Client: My target is a laccase from Actinomycetota, or possibly one domain of it.

Target sequence: MIELKIGSTRIIFTDRRDGVSPPPYDSANLGLSVGDNEKNVRENRERLARRAGLSNPSGWQFLDQVHGGEVVEVDRPNKEMAVRSGDAAVTATAGQVLAVLTADCAPVVIVGDSAFAVVHAGWKGLLAGVVANSVNTLRSRGVNIRQAVLGPCIHPINYEFGLDDLKLLAKTLGNEVIGTTSSGAPALDLPSAVRSAVVAARVESFTDVGICTASSADHFSFRRDGVTGRQALVAVME

Starting binder, an 80-residue minibinder: QAAPFSPELLEALARLRRFLQNADRSGATIDVVAIRVKDKDPRGRERWLTIRFDPREGEVTVRDDRGRERIARLRLRRRQ

Modelled complex:
């Protein structure tokens, strides 16, 4: 896994290793809604929390991710967190852990001076403005945004994509979203699409961890495997 | 360097180098980067390694989490 610290915000991009789930979720699946045994998922989340020195996962805010643009604001301490519908979450509460789940879609953290956002950005979410909505939510609260970081997601070499959908994405996010696969077929450059959305939202600092989920044996990938587990972006302000 | 680098450790170091280069190009300020990787020691036993970069020290350290033993220290020329 990859761990970052930016100011008072800790950021973790997980991988598939060191869990208890059997194939096709082997081994550190963090997603409850993918067909894995719930006890295994809860154990995997607890293992992650212990290894990373995080609070108990029962207090983490997860989302019912629908590939939309909705941003959930999480500002009250909560002993038990209901899953909330949305594709991004924002908090200004120190100690509140936020999480988004991925298996090819782009996990993006947006770090401000007094709050942060975690974003699940697929191509539909990008078209729905999930990055812009997250930035606008932070700014509407007076947060000065410092930087955004893109975690492991699918790269164009493995992401063959329909031309009509590419045209729509290029119209919205610019021609940089048009890539090619290793065989020369049209592809979505999801990292470039995320970068374009971040730049359009006037976030000046953007860093990509540079990992393709479909190319990495250490990551879950729906495009590669079909039914599979989920890694996470997990973040907390200290 | 006391021990040969595993394929897992080499890949993690390459990812860290790429990440730090991208951060430098974007003008990002990142206080700490740590990558945790699982590999096998020379006896074939599983271990966790932490690859850590702190800009204040200007170098990458590789440590075994079981014994907190330092396995390697590498200087990054772009941060010298």
């Amino acid at each position: 896994m990859i761990e970052l610290k930016i100011g008072s915000t800790r950021i973790i991009f997980t991988d598939r290793r060191d869990g208890v789930s059997p194939p096709p979720y082997d081994s550190a699946n963090l997603g409850l809604s993918v067909g894995d045994n719930e006890k295994n998922v809860r154990e995997n989340r607890e293992r992650l929390a212990r290894r990373a020195g995080l609070s108990n996962p029962s207090g983490w805010q997860f989302l019912d991710q629908v590939h939309g643009g909705e941003v959930v604001e999480v500002d009250r301490p909560n002993k038990e967190m209901a899953v909330r519908s949305g594709d991004a979450a924002v908090t200004a509460t120190a100690g509140q852990v936020l999480a988004v789940l991925t298996a090819d879609c782009a996990p993006v953290v947006i770090v401000g001076d007094s709050a942060f956002a975690v974003v699940h950005a697929g191509w539909k979410g990008l078209l729905a403005g999930v990055v812009a909505n997250s930035v606008n939510t932070l700014r509407s609260r007076g947060v000065n945004i410092r930087q955004a970081v893109l975690g492991p997601c699918i790269h164009p070499i493995n992401y063959e994509f329909g031309l009509d959908d590419l045209k729509l994405l290029a119209k919205t996010l610019g021609n940089e979203v048009i890539g090619t696969t290793s065989s020369g077929a049209p592809a979505l450059d999801l990292p470039s699409a995320v970068r374009s959305a971040v730049v359009a939202a006037r976030v000046e600092s953007f860093t990509d961890v540079g990992i393709c989920t479909a190319s990495s044996a250490d990551h879950f990938s729906f495009r590669r495997d079909g039914v599979t587990g989920r890694q996470a972006l997990v973040a907390v302000m200290e | 360097q006391a021990a040969p680098f595993s394929p897992e450790l080499l890949e993690a170091l390459a990812r860290l180098r790429r990440f730090l280069q991208n951060a430098d190009r974007s003008g990002a300020t990142i206080d700490v980067v740590a990558i945790r990787v699982k590999d096998k020691d020379p006896r074939g036993r599983e271990r966790w390694l932490t690859i850590r970069f702190d800009p204040r020290e200007g170098e990458v350290t590789v440590r075994d989490d079981r014994g907190r033993e330092r396995i390697a220290r590498l200087r990054l020329r772009r941060r010298q």

Where does the binder sit?

Consultant: Its first strand pairs with the target's N-terminal strand around E3 and K5, while its first helix lies across target L4 and the stretch from F206 to I211. The structures and outcomes here all come from computational prediction, not measurement. Each mutant is compared with the parent, meaning the best design so far.

Client: Is the combination R15Y, A23Y and V33K harmful or helpful?

Consultant: Very harmful, the predictions say. In the parent's helix, R15 rests on target I211 and A23 grazes target T207, while strand residue V33 packs against target L4. The mutant has no reliable placement. A charge against leucine or a ring in alanine's space could be responsible, but the effects cannot be separated.

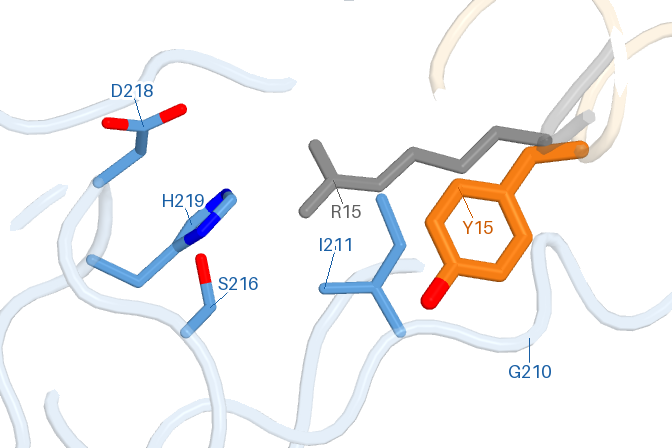
R15Y overlaid on the parent's pose near target I211 and D218, with the old side chain gray, the new one orange and target residues blue. Here and below, any dashes link polar atoms that lie close in one sampled model; the description keeps to bonds found in a majority of the models.

Client: Is binding diminished in the F19H, D31K, A34L mutant?

Consultant: Yes, predicted binding is greatly diminished. Binder F19 normally lies against target L4, T207 and V209, while D31 and A34 make backbone hydrogen bonds to target K5 and E3. No convincing complex forms. Histidine may be too polar for that patch, and lysine may be unwelcome near target K5.

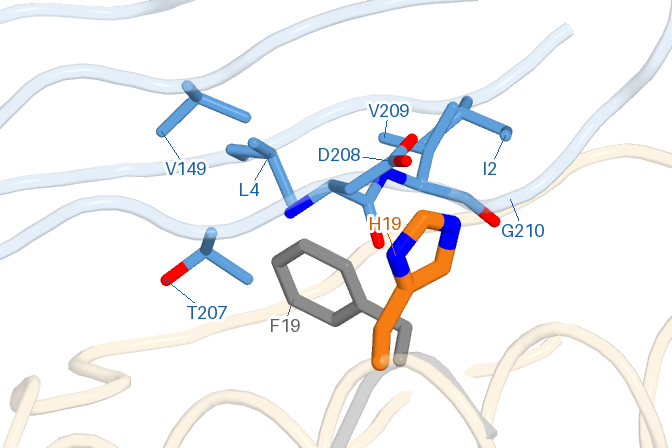
F19H overlaid on the parent's pose among target L4, T207 and V209.

Client: In your view, is S26L a gain or a loss for binding?

Consultant: A loss, as modelled. Binder S26, in the helix, hydrogen-bonds to target T207 and the backbone of F206. Leucine is larger and has no hydroxyl, which probably explains why the mutant finds no dependable pose.

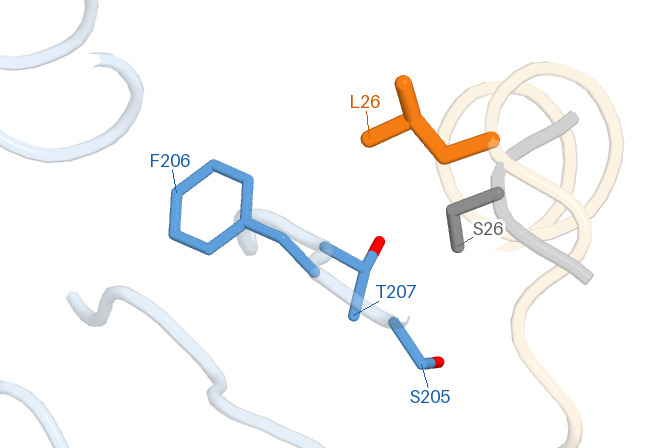
S26L beside target S205, F206 and T207.

Client: Should I expect R15L, F19Y and A34D to leave binding intact, or change it?

Consultant: Expect it roughly intact, although the binder shifts. L15 meets target V209 instead of I211. Y19 keeps target T207, trades L4 and V209 for I6 and Q147, and hydrogen-bonds to Q147. D34 pairs with target K5 instead of E3, so the strand slips register. Binder S26, I30 and D31 each lose a contact, and the exchanges seem to cancel. The parent stays.

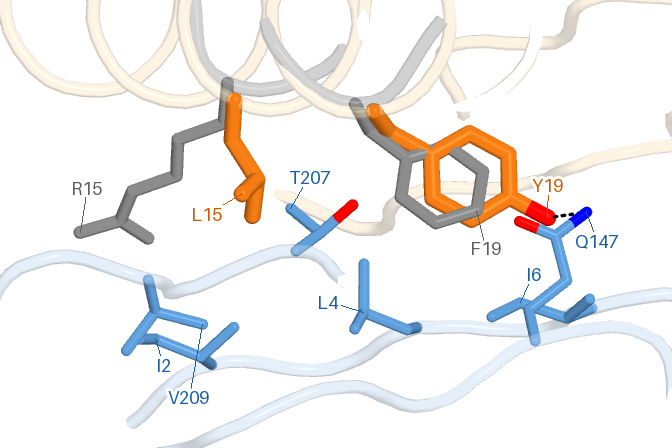
F19Y and R15L near target I6, Q147, T207 and V209, with the parent overlaid on the new pose.

Client: Do G27I, I30E and K38I reduce affinity?

Consultant: Yes, they reduce predicted affinity, and the pose becomes uncertain. In the parent, loop residue G27 brushes target S205, I30 packs against target I6, and strand residue K38 skims target R17 and D18. Losing a hydrophobic partner for I6 or stiffening the loop could each contribute.

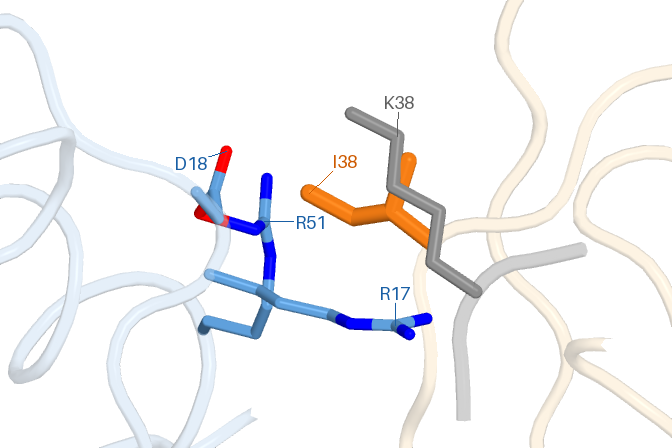
K38I near target R17, D18 and R51.

Client: Is V32E harmful or helpful?

Consultant: Helpful, going by the prediction. This strand position keeps its backbone pairing with target K5, and the glutamate now also lies against that lysine. Their opposite charges plausibly suit each other, although no salt bridge appears. This mutant becomes the parent.

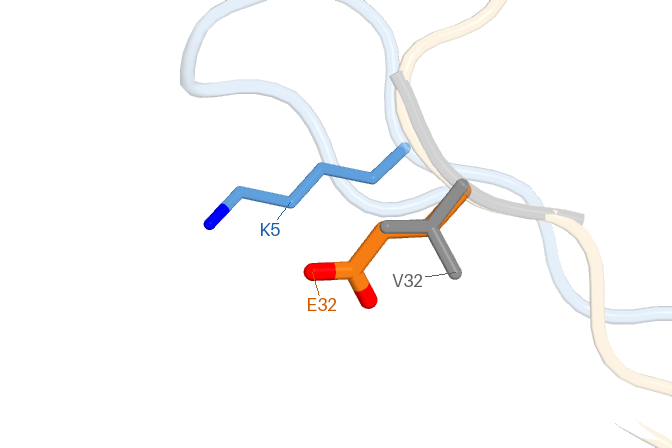
V32E next to target K5.

Client: Is binding diminished with R15Q?

Consultant: No, computed binding is about the same. In the new parent, R15 touches target I211 and forms a salt bridge with target D218. Glutamine keeps only the I211 contact, and a bridge from binder D65 to target R51 also disappears. Neither bridge seems essential, but the mutation brings no advantage and is not kept.

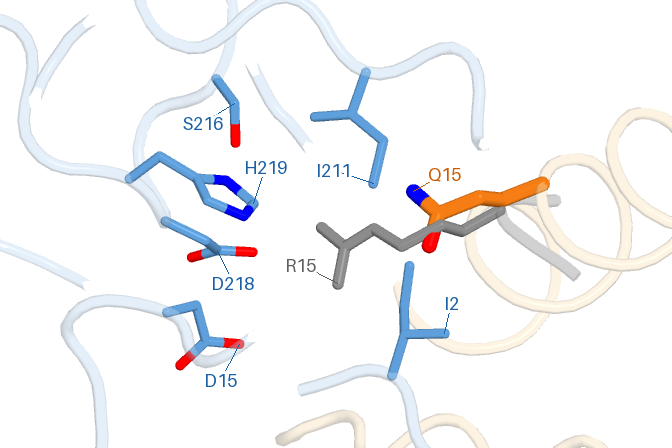
R15Q near target I211 and D218.

Client: Would you call R15A, F19Q and I35K a gain or a loss?

Consultant: A large predicted loss, with no credible docking. Alanine shortens the side chain that reaches target I211, glutamine replaces the ring over target L4 and V209, and lysine replaces the strand isoleucine against target I2. All three strip away hydrophobic surface, so none can be singled out.

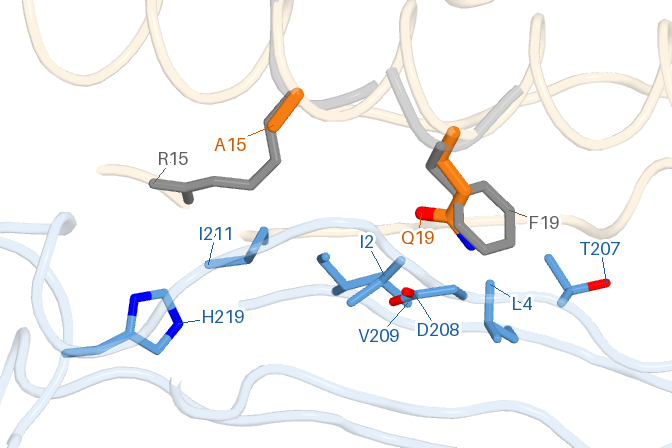
F19Q and R15A overlaid on the parent's pose near target L4, V209 and I211.

Client: Should I expect R18M, A28G and A34K to change binding?

Consultant: Yes, expect a large change for the better. Helix residue R18 only grazes target G210, and M18 has no lasting contact. In the loop, A28 skims the surface, whereas G28 makes a backbone hydrogen bond to target S205, perhaps through glycine's flexibility. K34 keeps the backbone pairing with target E3 and lays its positive side chain against that acid.

Elsewhere, binder F19 reaches target D208, S26 bonds to target S205, and R36 forms a salt bridge with target D18. The credit belongs to the set, and all three pass into the new parent.

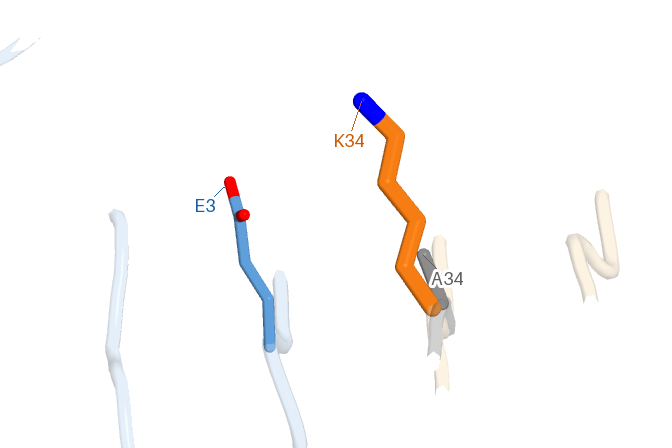
A34K beside target E3.

Client: Does R79K reduce affinity?

Consultant: No, it leaves predicted affinity as is. Neither residue makes a persistent target contact from the binder's tail, and the charge is conserved. The parent keeps R79.

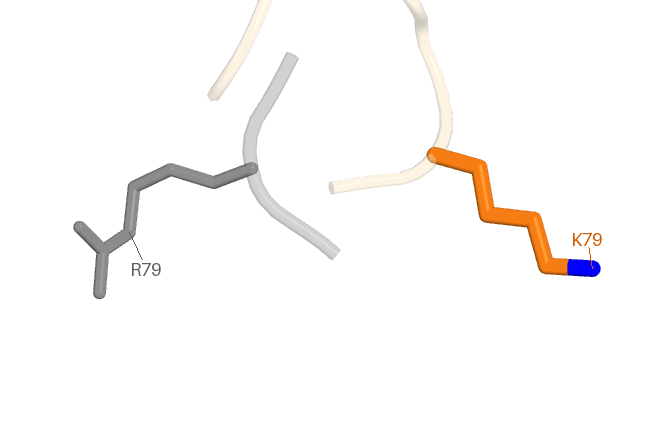
R79K with the parent overlaid on the new pose and no target residue close enough to draw.

Client: Is K38D harmful or helpful?

Consultant: Severely harmful in the prediction, which no longer settles on a pose. Binder K38 only brushes target R17, so its contacts do not explain this. An acid might be repelled by nearby target D18 or unsettle the binder's own strand, but that is conjecture.

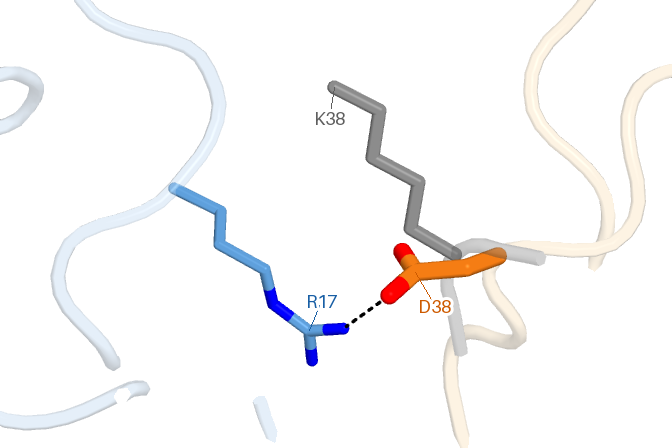
K38D near target R17.

Client: Is binding diminished by I30R, D31F and V33I?

Consultant: Yes, sharply, as computed, and the placement is unreliable. Binder I30 sits lightly against target L4 through I6 and Q147, D31 bonds to the backbone of target K5 and G7, and V33 meets target L4. A charged residue at 30 and a bulky ring at 31 look more disruptive than the conservative V33I, though none is tested alone.

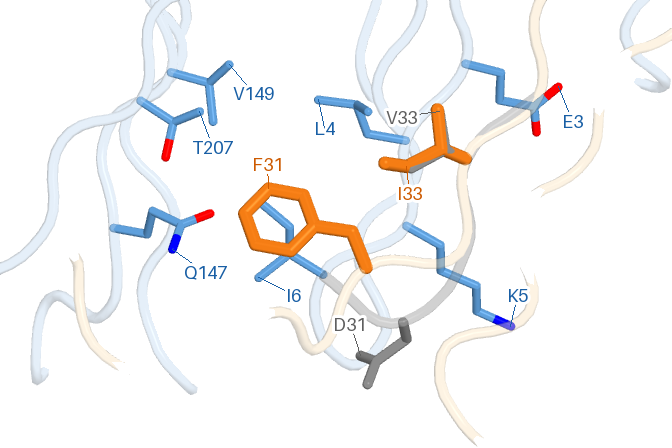
D31F and V33I along target L4, K5 and I6.

Client: Is the D31E, R36S, W48K mutant a gain or a loss?

Consultant: A heavy predicted loss, though it still docks. E31 retains its hydrogen bonds and adds a salt bridge to target R146. S36 keeps the backbone bonds to target M1 and R17, but gives up arginine's packing on M1 and R51 and its bridge to D18. On the binder's second strand, K48 bridges to target D18 but loses tryptophan's packing on R17 and D18.

I infer that the new bridges cannot replace the broad contact of those large side chains, even with the like-charge pairing of binder R36 and target R51 removed.

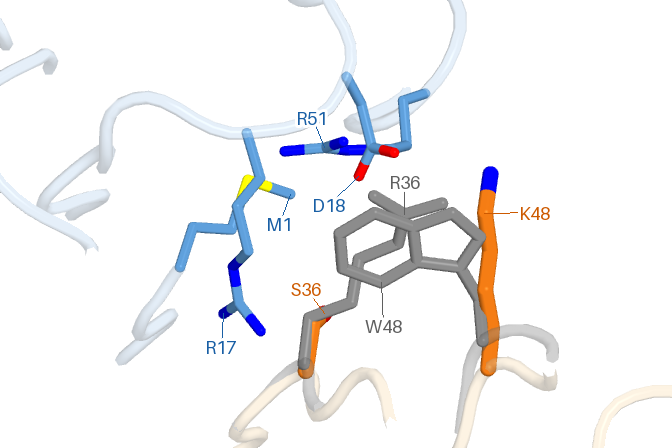
R36S and W48K near target M1, R17, D18 and R51.

Client: Should I expect S26T, K34Y and I35K to leave binding intact?

Consultant: No, expect it to be much worse, with no trustworthy pose. Binder S26 bonds to target S205 and T207, K34 lies against target E3, and I35 skims target M1 and I2. Threonine keeps the hydroxyl but may crowd the spot, as leucine might. Removing the charge beside E3, or adding one beside I2, could matter as much.

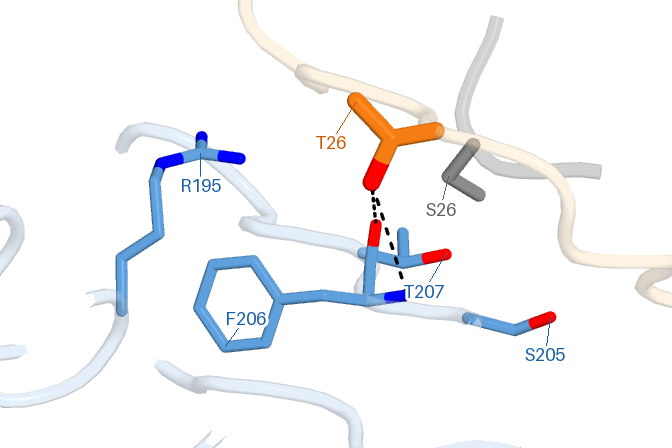
S26T near target S205, F206 and T207.

Client: Do F19R, N22Y and V37Y reduce affinity?

Consultant: Yes, modelled affinity drops steeply, and no clear binding mode remains. Arginine puts a charge where binder F19 covers target L4 and V209. The tyrosines add bulk where N22 lightly meets target T207 and D208, and where V37 brushes target R17. I suspect the lost ring, but F19 never changes alone.

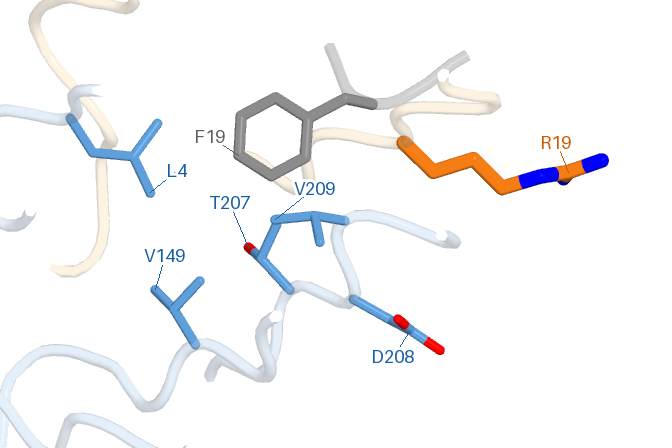
F19R among target L4, V149, T207 and V209.

Client: Are N22Q, V33M and P55A harmful or helpful?

Consultant: Helpful, by prediction. Where N22 makes only glancing contact, the longer Q22 packs against target T207 and hydrogen-bonds to the backbone of D208. M33 keeps the hydrophobic contact with target L4, and loop position 55 has no regular target contact either way. Binder F19 gains target V149, while S26 loses its bond to target T207 and R36 its packing on target M1. Glutamine's reach is a plausible contributor, and all three are carried forward.

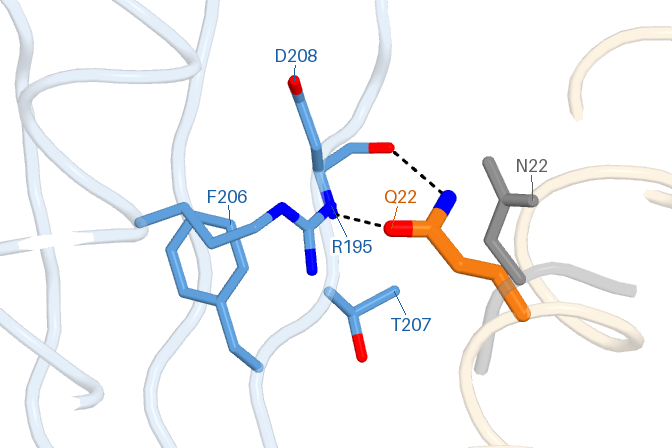
N22Q beside target T207 and D208.

Client: Which design is best overall?

Consultant: That one, which is predicted to bind far better than the start, with a confidently modelled interface. It carries R18M, N22Q, A28G, V32E, V33M, A34K and P55A.

Its sequence is: QAAPFSPELLEALARLRMFLQQADRSGGTIDEMKIRVKDKDPRGRERWLTIRFDAREGEVTVRDDRGRERIARLRLRRRQ

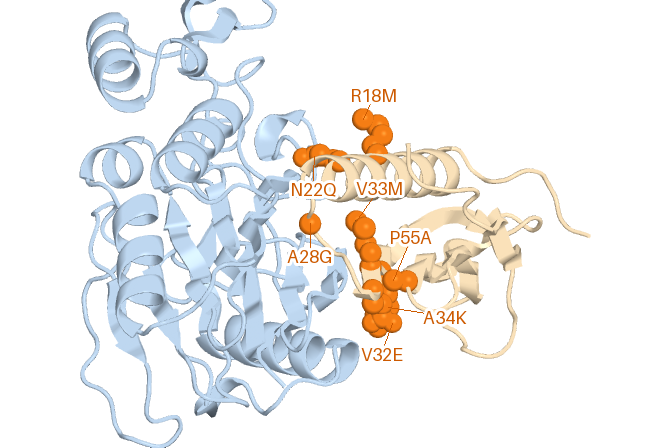
The whole final complex, with the target pale blue, the binder pale orange and side chains that differ from the start as orange spheres.

Client: What does this target want from a binder?

Consultant: The predictions favor a strand paired with target M1, E3 and K5, with complementary charges alongside: binder E32 by K5, and K34 forming a salt bridge with E3. They favor an aromatic ring at binder 19 over target L4, V149 and V209, and hydrophobic residues at 30 and 33 against target I6 and L4. Along target S205 to D208, they favor binder Q22, a small S26 and a flexible G28, all making hydrogen bonds. Near target R17, D18 and R51, they favor keeping the large R36 and W48.

Binder 15 accepts glutamine and 79 accepts lysine. Avoid leucine at 26 and aspartate at 38, each unfavorable alone. On the weaker evidence of combined mutations, also avoid charged or strongly polar replacements at binder 19, 30, 33 and 35, and trading broad packing for salt bridges.